Designing a nanobody against an antitoxin SocA-like Panacea domain-containing protein from Hymenobacteraceae

Target sequence: MNTAFFDYEKAMQALLYVVSELKAPTLHQAFKALYFAEQDYLGNYGNTMLGDTFIKMEAGPVPSRIYHLVQMADGRYNGNWLGTLGIQYAKQNIEVIQGKRLSALVAPDLDYLAGTEKDCLDKAIAFCRNRSFADLKSLSHDAAWDAADMNREMDRLKIAEAGGADESALSYLGESLANNDYCSL

Starting nanobody, numbered sequentially like the target: QVQLQESGGGLVQAGDSLRLSCTTSGSLFRIYDMGWFRQAPGEEREFGASISYLGRTNYADSVKGRFTISRDNAKNTVYLQMNSLKAEDTAVYYCAAILTLRGLPRHAEYYWGQGTQVTVSS

Backbone model:
Amino acid sequence: MNTAFFDYEKAMQALLYVVSELKAPTLHQAFKALYFAEQDYLGNYGNTMLGDTFIKMEAGPVPSRIYHLVQMADGRYNGNWLGTLGIQYAKQNIEVIQGKRLSALVAPDLDYLAGTEKDCLDKAIAFCRNRSFADLKSLSHDAAWDAADMNREMDRLKIAEAGGADESALSYLGESLANNDYCSL
Amino acid sequence: QVQLQESGGGLVQAGDSLRLSCTTSGSLFRIYDMGWFRQAPGEEREFGASISYLGRTNYADSVKGRFTISRDNAKNTVYLQMNSLKAEDTAVYYCAAILTLRGLPRHAEYYWGQGTQVTVSS
């Protein structure tokens, strides 16, 4: 992924919103809420909400760049994506408690989120709030997860299809994603 | 949790109209699909009408054309306008808030009101 085109500030606000609403959730619960919200948004609106890719992991899909931001906050990021300023940014916004839970250090700035995006986040948050690790893991092992190789990127169109997007929505989404890639060049 | 309160039930004559209301508590009303279900004595609860959080409506065949569901997100309220009532419409009517993710339709979560009695005399 070209880091110049990923809006890490918007992604952080989405993460902060999920974490604030779930009240110090586990990484797993927060990431599953983001996955289900992204999947819902892809099917309903034909474009990406987060702009992130999702990686197939054993416990379910994980948002790649958002997980890097969490690793920066936790002192475990080994890459050079955003440099030392990115690490400072992450540490100022979010905290990892005992390697397991996320706590928002600042209130989310909802000006980064469209109303339709917040609707999808609110639905996913409500859905995940009282579900166990096992439930969320099982529910997230959908056809898109099955189709990917372990520790590799899941296909965004397959995520939307697994989320019940019909042929019209998938066609629109394919065009929208191609236009986003074209504009990114 | 979402809480639901129905109102507007009562005793009416066949051919009459009634309007049921269901008010929810909380700012999250807008994310729920809303529905009206009914249960006649000795029968299972059956679907009547629904309206999605985006406004798309669906009706059971037995009420199609006579009942209209609508929602007002500003008032956290869903309505059921029931016209041309028949004795067969006699039932307890339940409001439901339905939390559904597009990818998980078979895992929808239902929250129910207490019900309101509608009795249609011939």
């Amino acid at each position: 992924m070209n880091t110049a085109f990923f809006d890490y500030e918007k992604a952080m606000q989405a993460l902060l919103y999920v974490v604030s609403e779930l009240k110090a959730p586990t990484l797993h619960q927060a990431f599953k809420a983001l996955y289900f919200a992204e999947q819902d948004y892809l099917g309903n609106y034909g474009n990406t909400m987060l702009g992130d890719t999702f990686i197939k992991m054993e416990a379910g899909p994980v948002p790649s760049r958002i997980y890097h931001l969490v690793q920066m906050a936790d002192g475990r990021y080994n890459g050079n994506w955003l440099g030392t300023l990115g690490i400072q940014y992450a540490k100022q916004n979010i905290e990892v408690i005992q390697g397991k839970r996320l706590s928002a250090l600042v209130a989310p700035d909802l000006d980064y989120l469209a109303g339709t995006e917040k609707d999808c986040l609110d639905k996913a948050i409500a859905f995940c709030r009282n579900r166990s690790f096992a439930d969320l893991k099982s529910l997230s092992h959908d056809a898109a997860w099955d189709a990917a190789d372990m520790n590799r990127e899941m296909d965004r169109l397959k995520i939307a299809e697994a989320g019940g997007a019909d042929e019209s929505a998938l066609s629109y989404l394919g065009e929208s994603l191609a236009n986003n890639d074209y504009c990114s060049l | 949790q979402v809480q639901l309160q129905e109102s507007g039930g009562g005793l009416v004559q066949a051919g009459d109209s009634l309007r049921l209301s269901c008010t929810t508590s909380g700012s999250l009303f807008r994310i729920y699909d809303m529905g009206w279900f009914r249960q006649a004595p000795g029968e299972e609860r059956e679907f009547g009408a629904s309206i999605s959080y985006l406004g798309r409506t669906n009706y059971a065949d037995s009420v199609k054309g006579r009942f209209t569901i609508s929602r007002d997100n500003a008032k956290n309220t869903v309505y059921l306008q029931m016209n041309s009532l028949k004795a067969e419409d006699t039932a307890v009517y339940y409001c439901a808030a339905i939390l559904t993710l597009r990818g998980l339709p078979r895992h929808a979560e239902y929250y129910w009101g207490q019900g309101t009695q509608v009795t249609v005399s011939s």

All structures and binding outcomes here are computed, and none has been measured.

How does Y53M/H107Y compare with the starting nanobody, the first template?

Prediction: Computed binding is about the same, so the template stays. In CDR2, M53 still rests against target K123 but lacks tyrosine's hydrogen bond to target N44. In CDR3, Y107 keeps histidine's contacts with target F127 and L139 and adds a backbone hydrogen bond to R131. The loss and gain may offset each other.

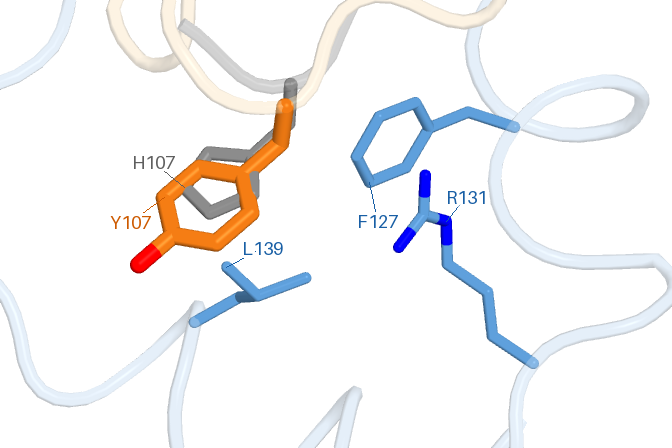
H107Y beside target F127, R131 and L139, with the old side chain gray, the new one orange and target residues blue. Each close-up shows one of several predicted models, with close polar atoms joined by dashes; the discussion ignores those that don't recur across predictions.

What does T100G/L104E do in CDR3?

Prediction: The modelled interface improves, and this variant becomes the template. G100 preserves threonine's backbone hydrogen bond to target K123. E104 touches only target L139, where leucine also reached F36 and F127. Binder Y53 switches its hydrogen bond from target N44 to D40 and gains contact with C120. Neither mutation can be credited alone.

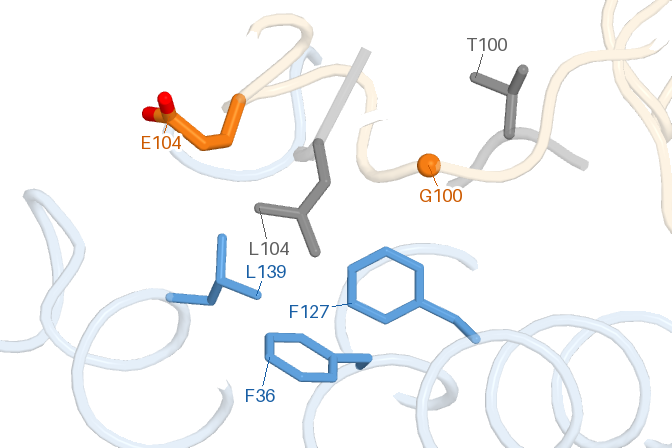
L104E and T100G with target F36, F127 and L139.

What follows from G100P?

Prediction: It scores far below the template, and the calculation finds no reliable binding arrangement. Glycine's backbone hydrogen-bonds to target K123. Proline has no amide hydrogen and restricts the backbone, so it may be incompatible with the shape of this loop.

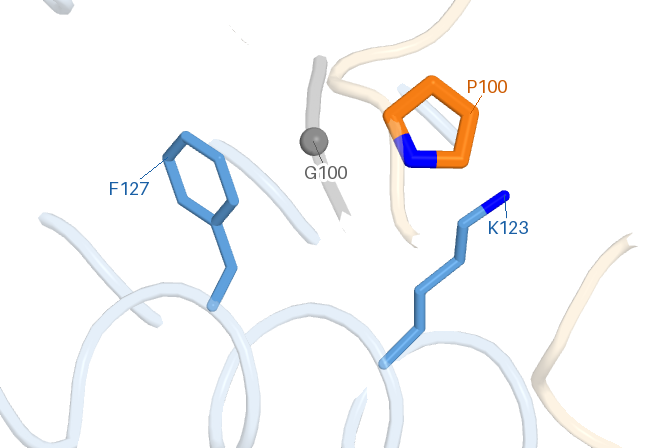
G100P with target K123 and F127.

How does G100K fare at the same position?

Prediction: Computed binding goes down sharply. The backbone bond to target K123 survives, and new hydrogen bonds form elsewhere, but binder R30 loses its salt bridge to target D122 and binder Y53 loses packing against D40 and C120. A long side chain may force the loops to settle differently.

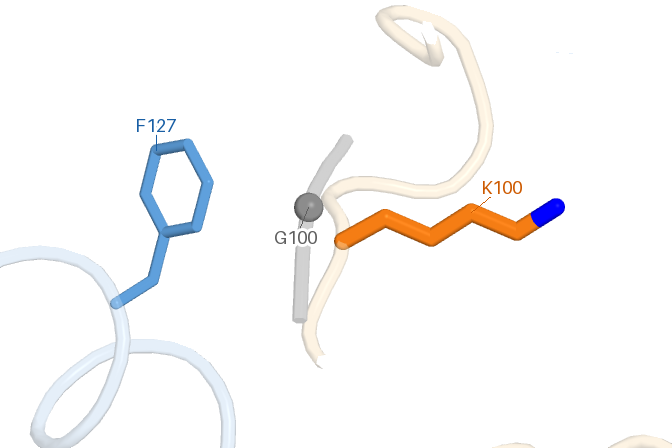
G100K with target F127.

What is the effect of L101R/G103S in CDR3?

Prediction: The pair is strongly disfavored by the calculation, which cannot place the nanobody with confidence. In the template, L101 sits against target F36, F127 and L139, while G103 grazes target A162 and G163. A charge in that hydrophobic patch is a plausible cause, though serine may contribute.

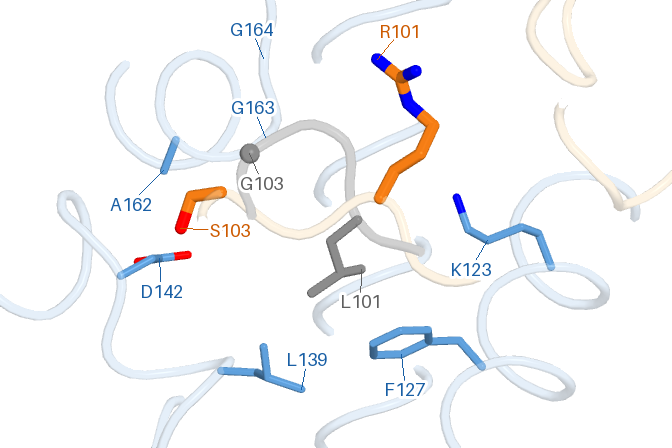
L101R/G103S laid onto the template's pose, with target K123, F127, L139 and A162 to G164.

What happens with E109N in CDR3?

Prediction: Predicted binding is much weaker. Glutamate forms a salt bridge with target R131, which the shorter, neutral asparagine only brushes. Binder Y53 also trades packing against target D40 and C120 for a hydrogen bond to N44, so the cost may extend beyond the lost charge pair.

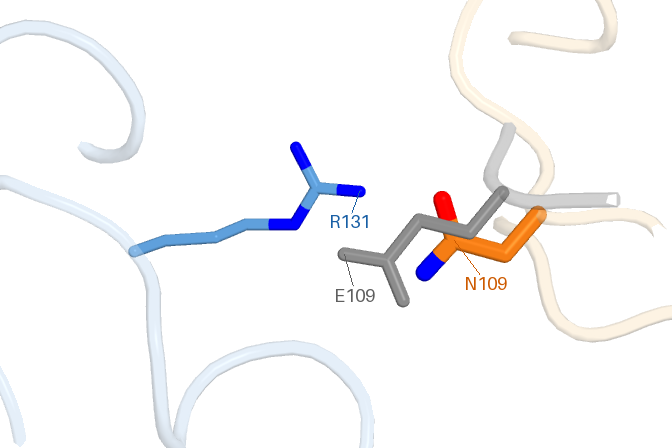
E109N with target R131.

How does H107D compare?

Prediction: It scores level with the template and is not carried forward. Aspartate keeps histidine's backbone hydrogen bond to target R131 and its contact with L139. Binder E109 loses its salt bridge to R131 at no apparent cost, perhaps because D107 supplies another negative charge nearby.

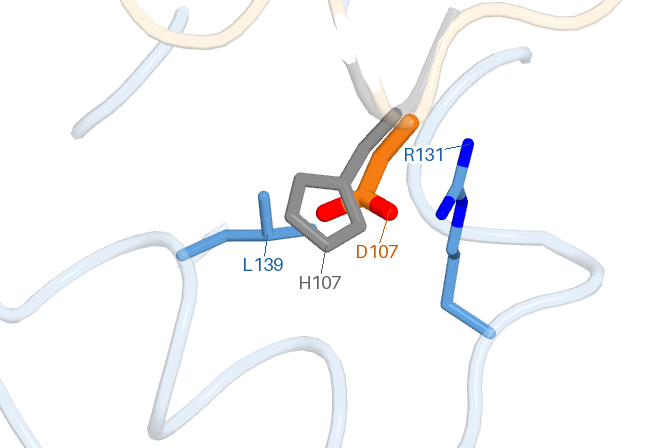
H107D with target R131 and L139.

What comes of G103S/E109P?

Prediction: The variant scores far below the template, with no dependable pose. Proline removes the acid that pairs with target R131 and stiffens CDR3, while serine adds a side chain close to target A162 and G163. Either could be responsible.

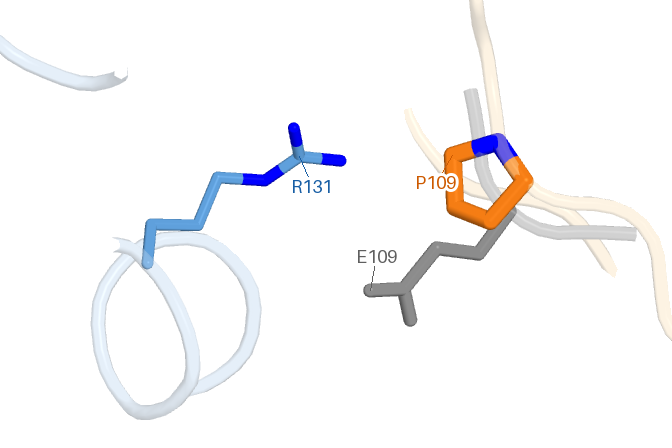
E109P laid onto the template's pose, with target R131.

What does Y53S do in CDR2?

Prediction: The modelled interface deteriorates. Tyrosine hydrogen-bonds to target D40 and lies against C120 and K123, whereas serine, probably too short, makes no lasting contact. Binder L54, R56 and G100 also lose their links to target Y45, N44 and K123, respectively.

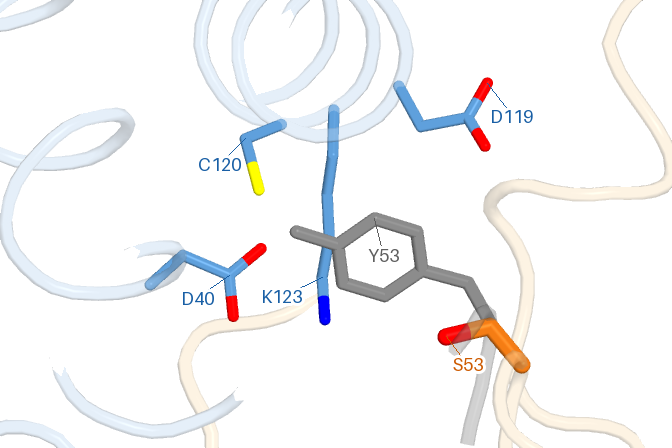
Y53S with target D40, D119, C120 and K123.

How does R30Y fare in CDR1?

Prediction: Computed binding is essentially unchanged, and the template stays. Arginine forms salt bridges with target D119 and D122 but sits near the positive K118. Tyrosine retains contact with D122 and hydrogen-bonds to it. Relief from repulsion may balance the lost salt bridges.

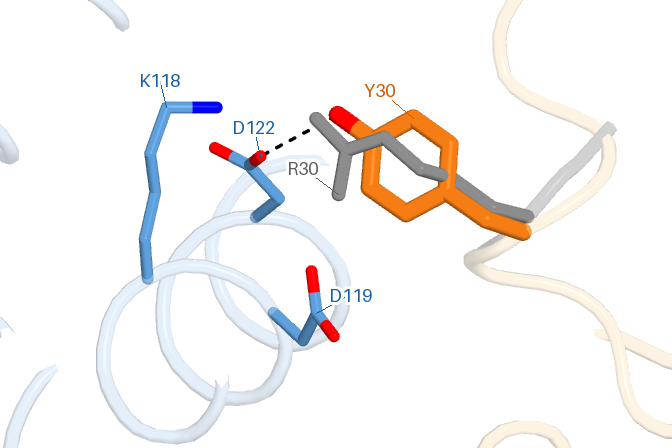
R30Y with target K118, D119 and D122.

What is the effect of Y53R?

Prediction: Predicted binding is stronger, making this variant the template. A salt bridge to target D40 replaces tyrosine's hydrogen bond and packing, and that pairing apparently outweighs the like charge of nearby target K123. Binder L28 gains contact with target D122, and binder G103 forms a backbone hydrogen bond with target G163, although binder L101 loses touch with target L139.

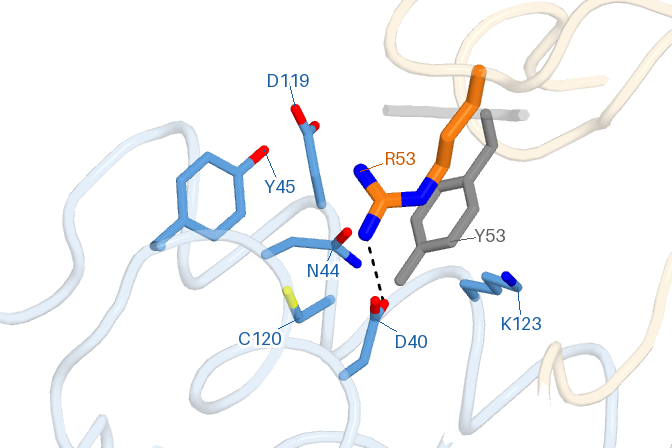
Y53R with target D40, N44, Y45, D119, C120 and K123.

What does H107Y do alone on this template?

Prediction: Computed binding goes down. Like histidine, tyrosine touches target L139 and bonds through its backbone to R131, so its own contacts do not explain the drop. Binder G103 loses its bond to target G163, hinting that the larger ring shifts CDR3.

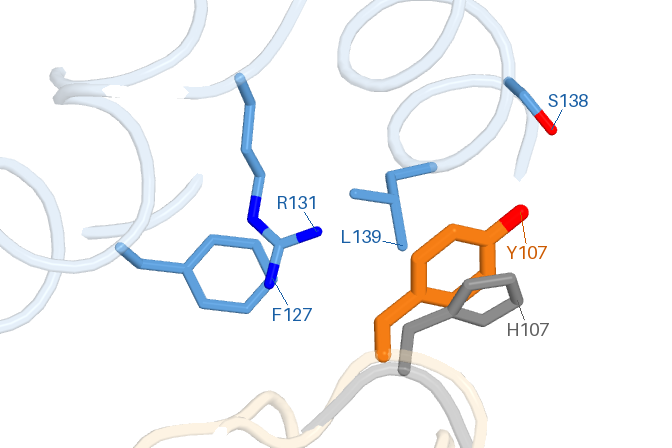
H107Y with target F127, R131, S138 and L139.

How does I31L/L101I compare?

Prediction: Predicted binding is far weaker. In CDR1, residue 31 keeps target D122 but exchanges K123 for D119. I101 retains target F36 and F127 and adds L139, while the contacts from binder L28 to target D122 and binder G103 to target G163 disappear. Both mutations only move a branch point, suggesting that exact shape matters at one or both sites.

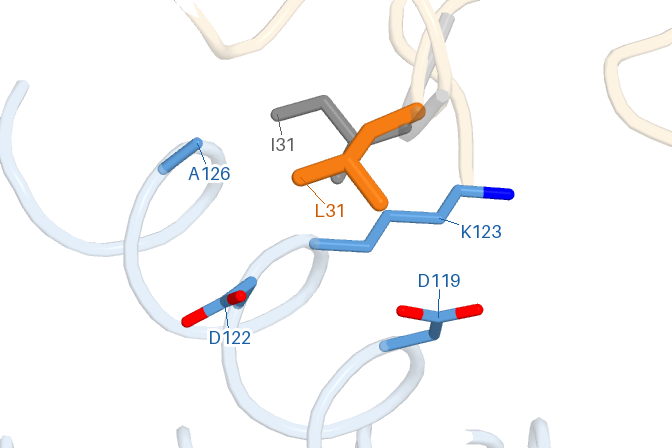
I31L with target D119, D122, K123 and A126.

What happens with G100L?

Prediction: The calculation strongly disfavors it. The backbone bond to target K123 persists, though binder R102 loses its hydrogen bond to the backbone of target G164. With proline, lysine and leucine all scoring poorly, this position probably needs glycine's small size or flexibility.

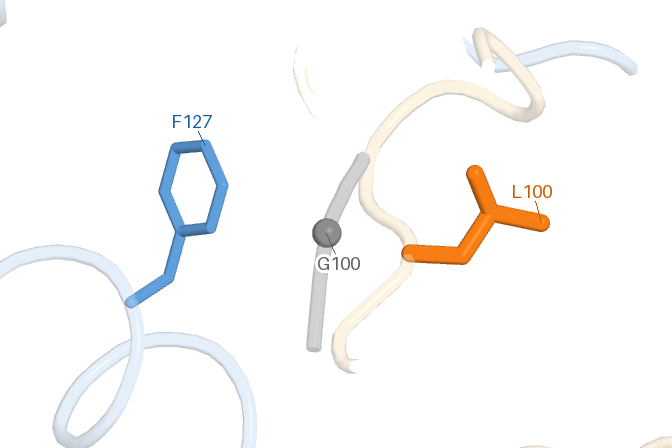
G100L with target F127.

What follows from L28R/L101W?

Prediction: The modelled interface deteriorates greatly, and the nanobody shifts position. L28 in CDR1 had touched target D122, and L101 had touched target F36 and F127, but neither replacement holds a steady contact. The bond from binder G103 to target G163 also goes. The two mutations' effects cannot be separated here.

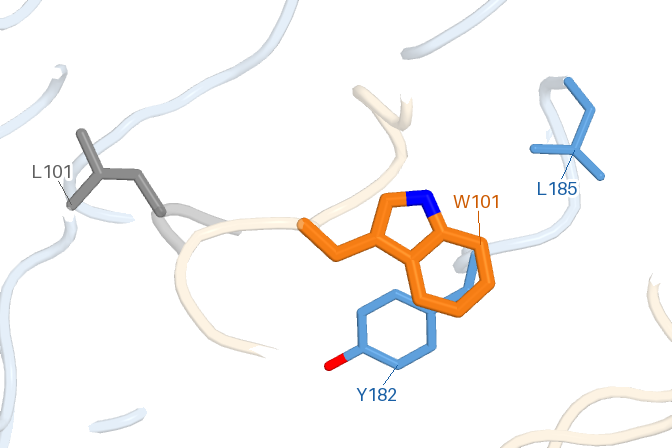
L101W with target Y182 and L185, the template laid onto the variant's pose.

How does I31Y fare?

Prediction: It scores far below the template. Tyrosine keeps isoleucine's contacts with target D122 and K123 and even adds a hydrogen bond to D122, while binder L28 loses its hold on that residue. The ring may crowd CDR1, but the contacts do not account for so large a drop.

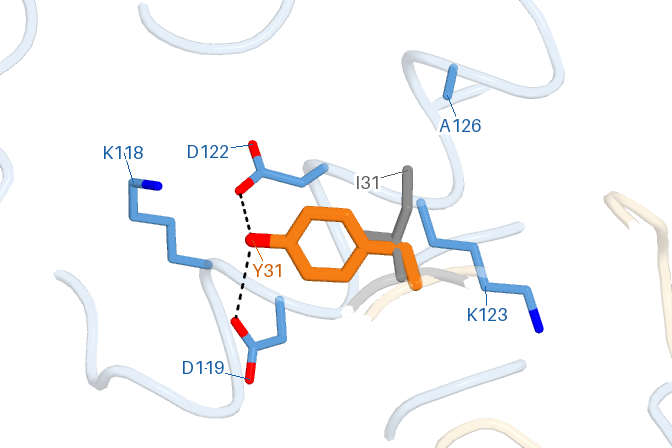
I31Y with target K118, D119, D122, K123 and A126.

What does G103P do?

Prediction: Predicted binding is weaker. Glycine's backbone hydrogen-bonds to that of target G163, whereas proline only skims A162 to G164, and binder R102 loses its bond to target G164. Proline's rigidity and missing amide hydrogen probably disrupt this backbone pairing.

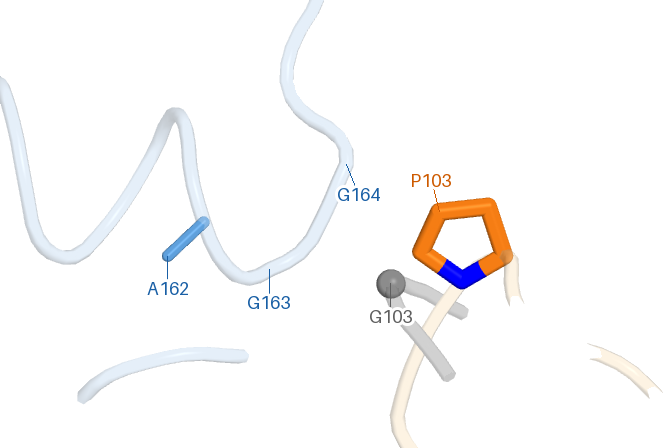
G103P with target A162, G163 and G164.

What is the effect of L101W alone?

Prediction: Computed binding goes down steeply. Tryptophan keeps leucine's contacts with target F36 and F127, also reaches D40, K123 and A124, and hydrogen-bonds to the F36 backbone. However, binder R102 loses its bond to target G164. The bulky ring may displace the loop, so more contacts need not mean a better fit.

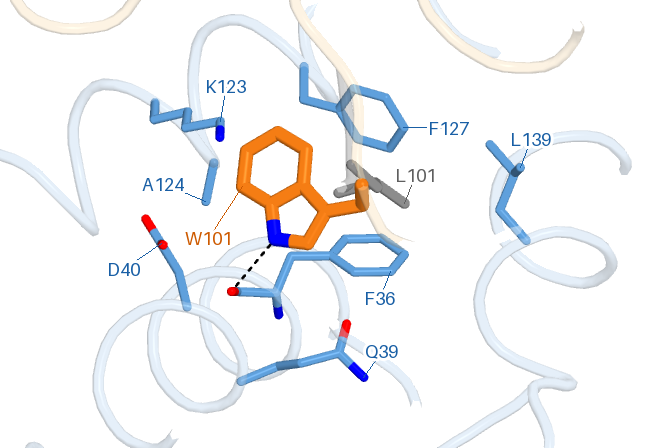
L101W with target F36, Q39, D40, K123, A124, F127 and L139.

The best design overall carries Y53R/T100G/L104E, scores above the starting nanobody and has a confidently predicted interface.

Final sequence: QVQLQESGGGLVQAGDSLRLSCTTSGSLFRIYDMGWFRQAPGEEREFGASISRLGRTNYADSVKGRFTISRDNAKNTVYLQMNSLKAEDTAVYYCAAILGLRGEPRHAEYYWGQGTQVTVSS

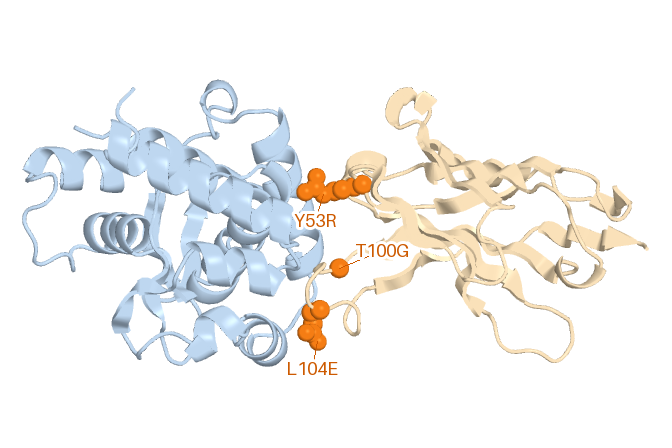
The final complex, with the target pale blue, the binder pale orange and side chains that differ from the start as orange spheres.

Against this target, the predictions favor a CDR3 of moderately sized hydrophobic residues and closely approaching backbone. Binder L99 and L101 cover target A126, F127 and F36, and every variant replacing L101 scores far lower. Glycine suits binder positions 100 and 103, whose backbones bond to target K123 and G163. Binder E104, which arrives together with G100, touches target L139.

Around this core, the predictions favor complementary charges: arginine at binder position 53 for target D40, and glutamate at 109 for target R131. Binder L28 and I31 rest against target D122, with compact isoleucine preferred at 31. Binder position 30 tolerates tyrosine and 107 tolerates aspartate. The changes to avoid are proline at 100 or 103, large side chains at 100, bulky rings at 31 or 101, serine at 53, asparagine at 109 and, alongside R53, tyrosine at 107.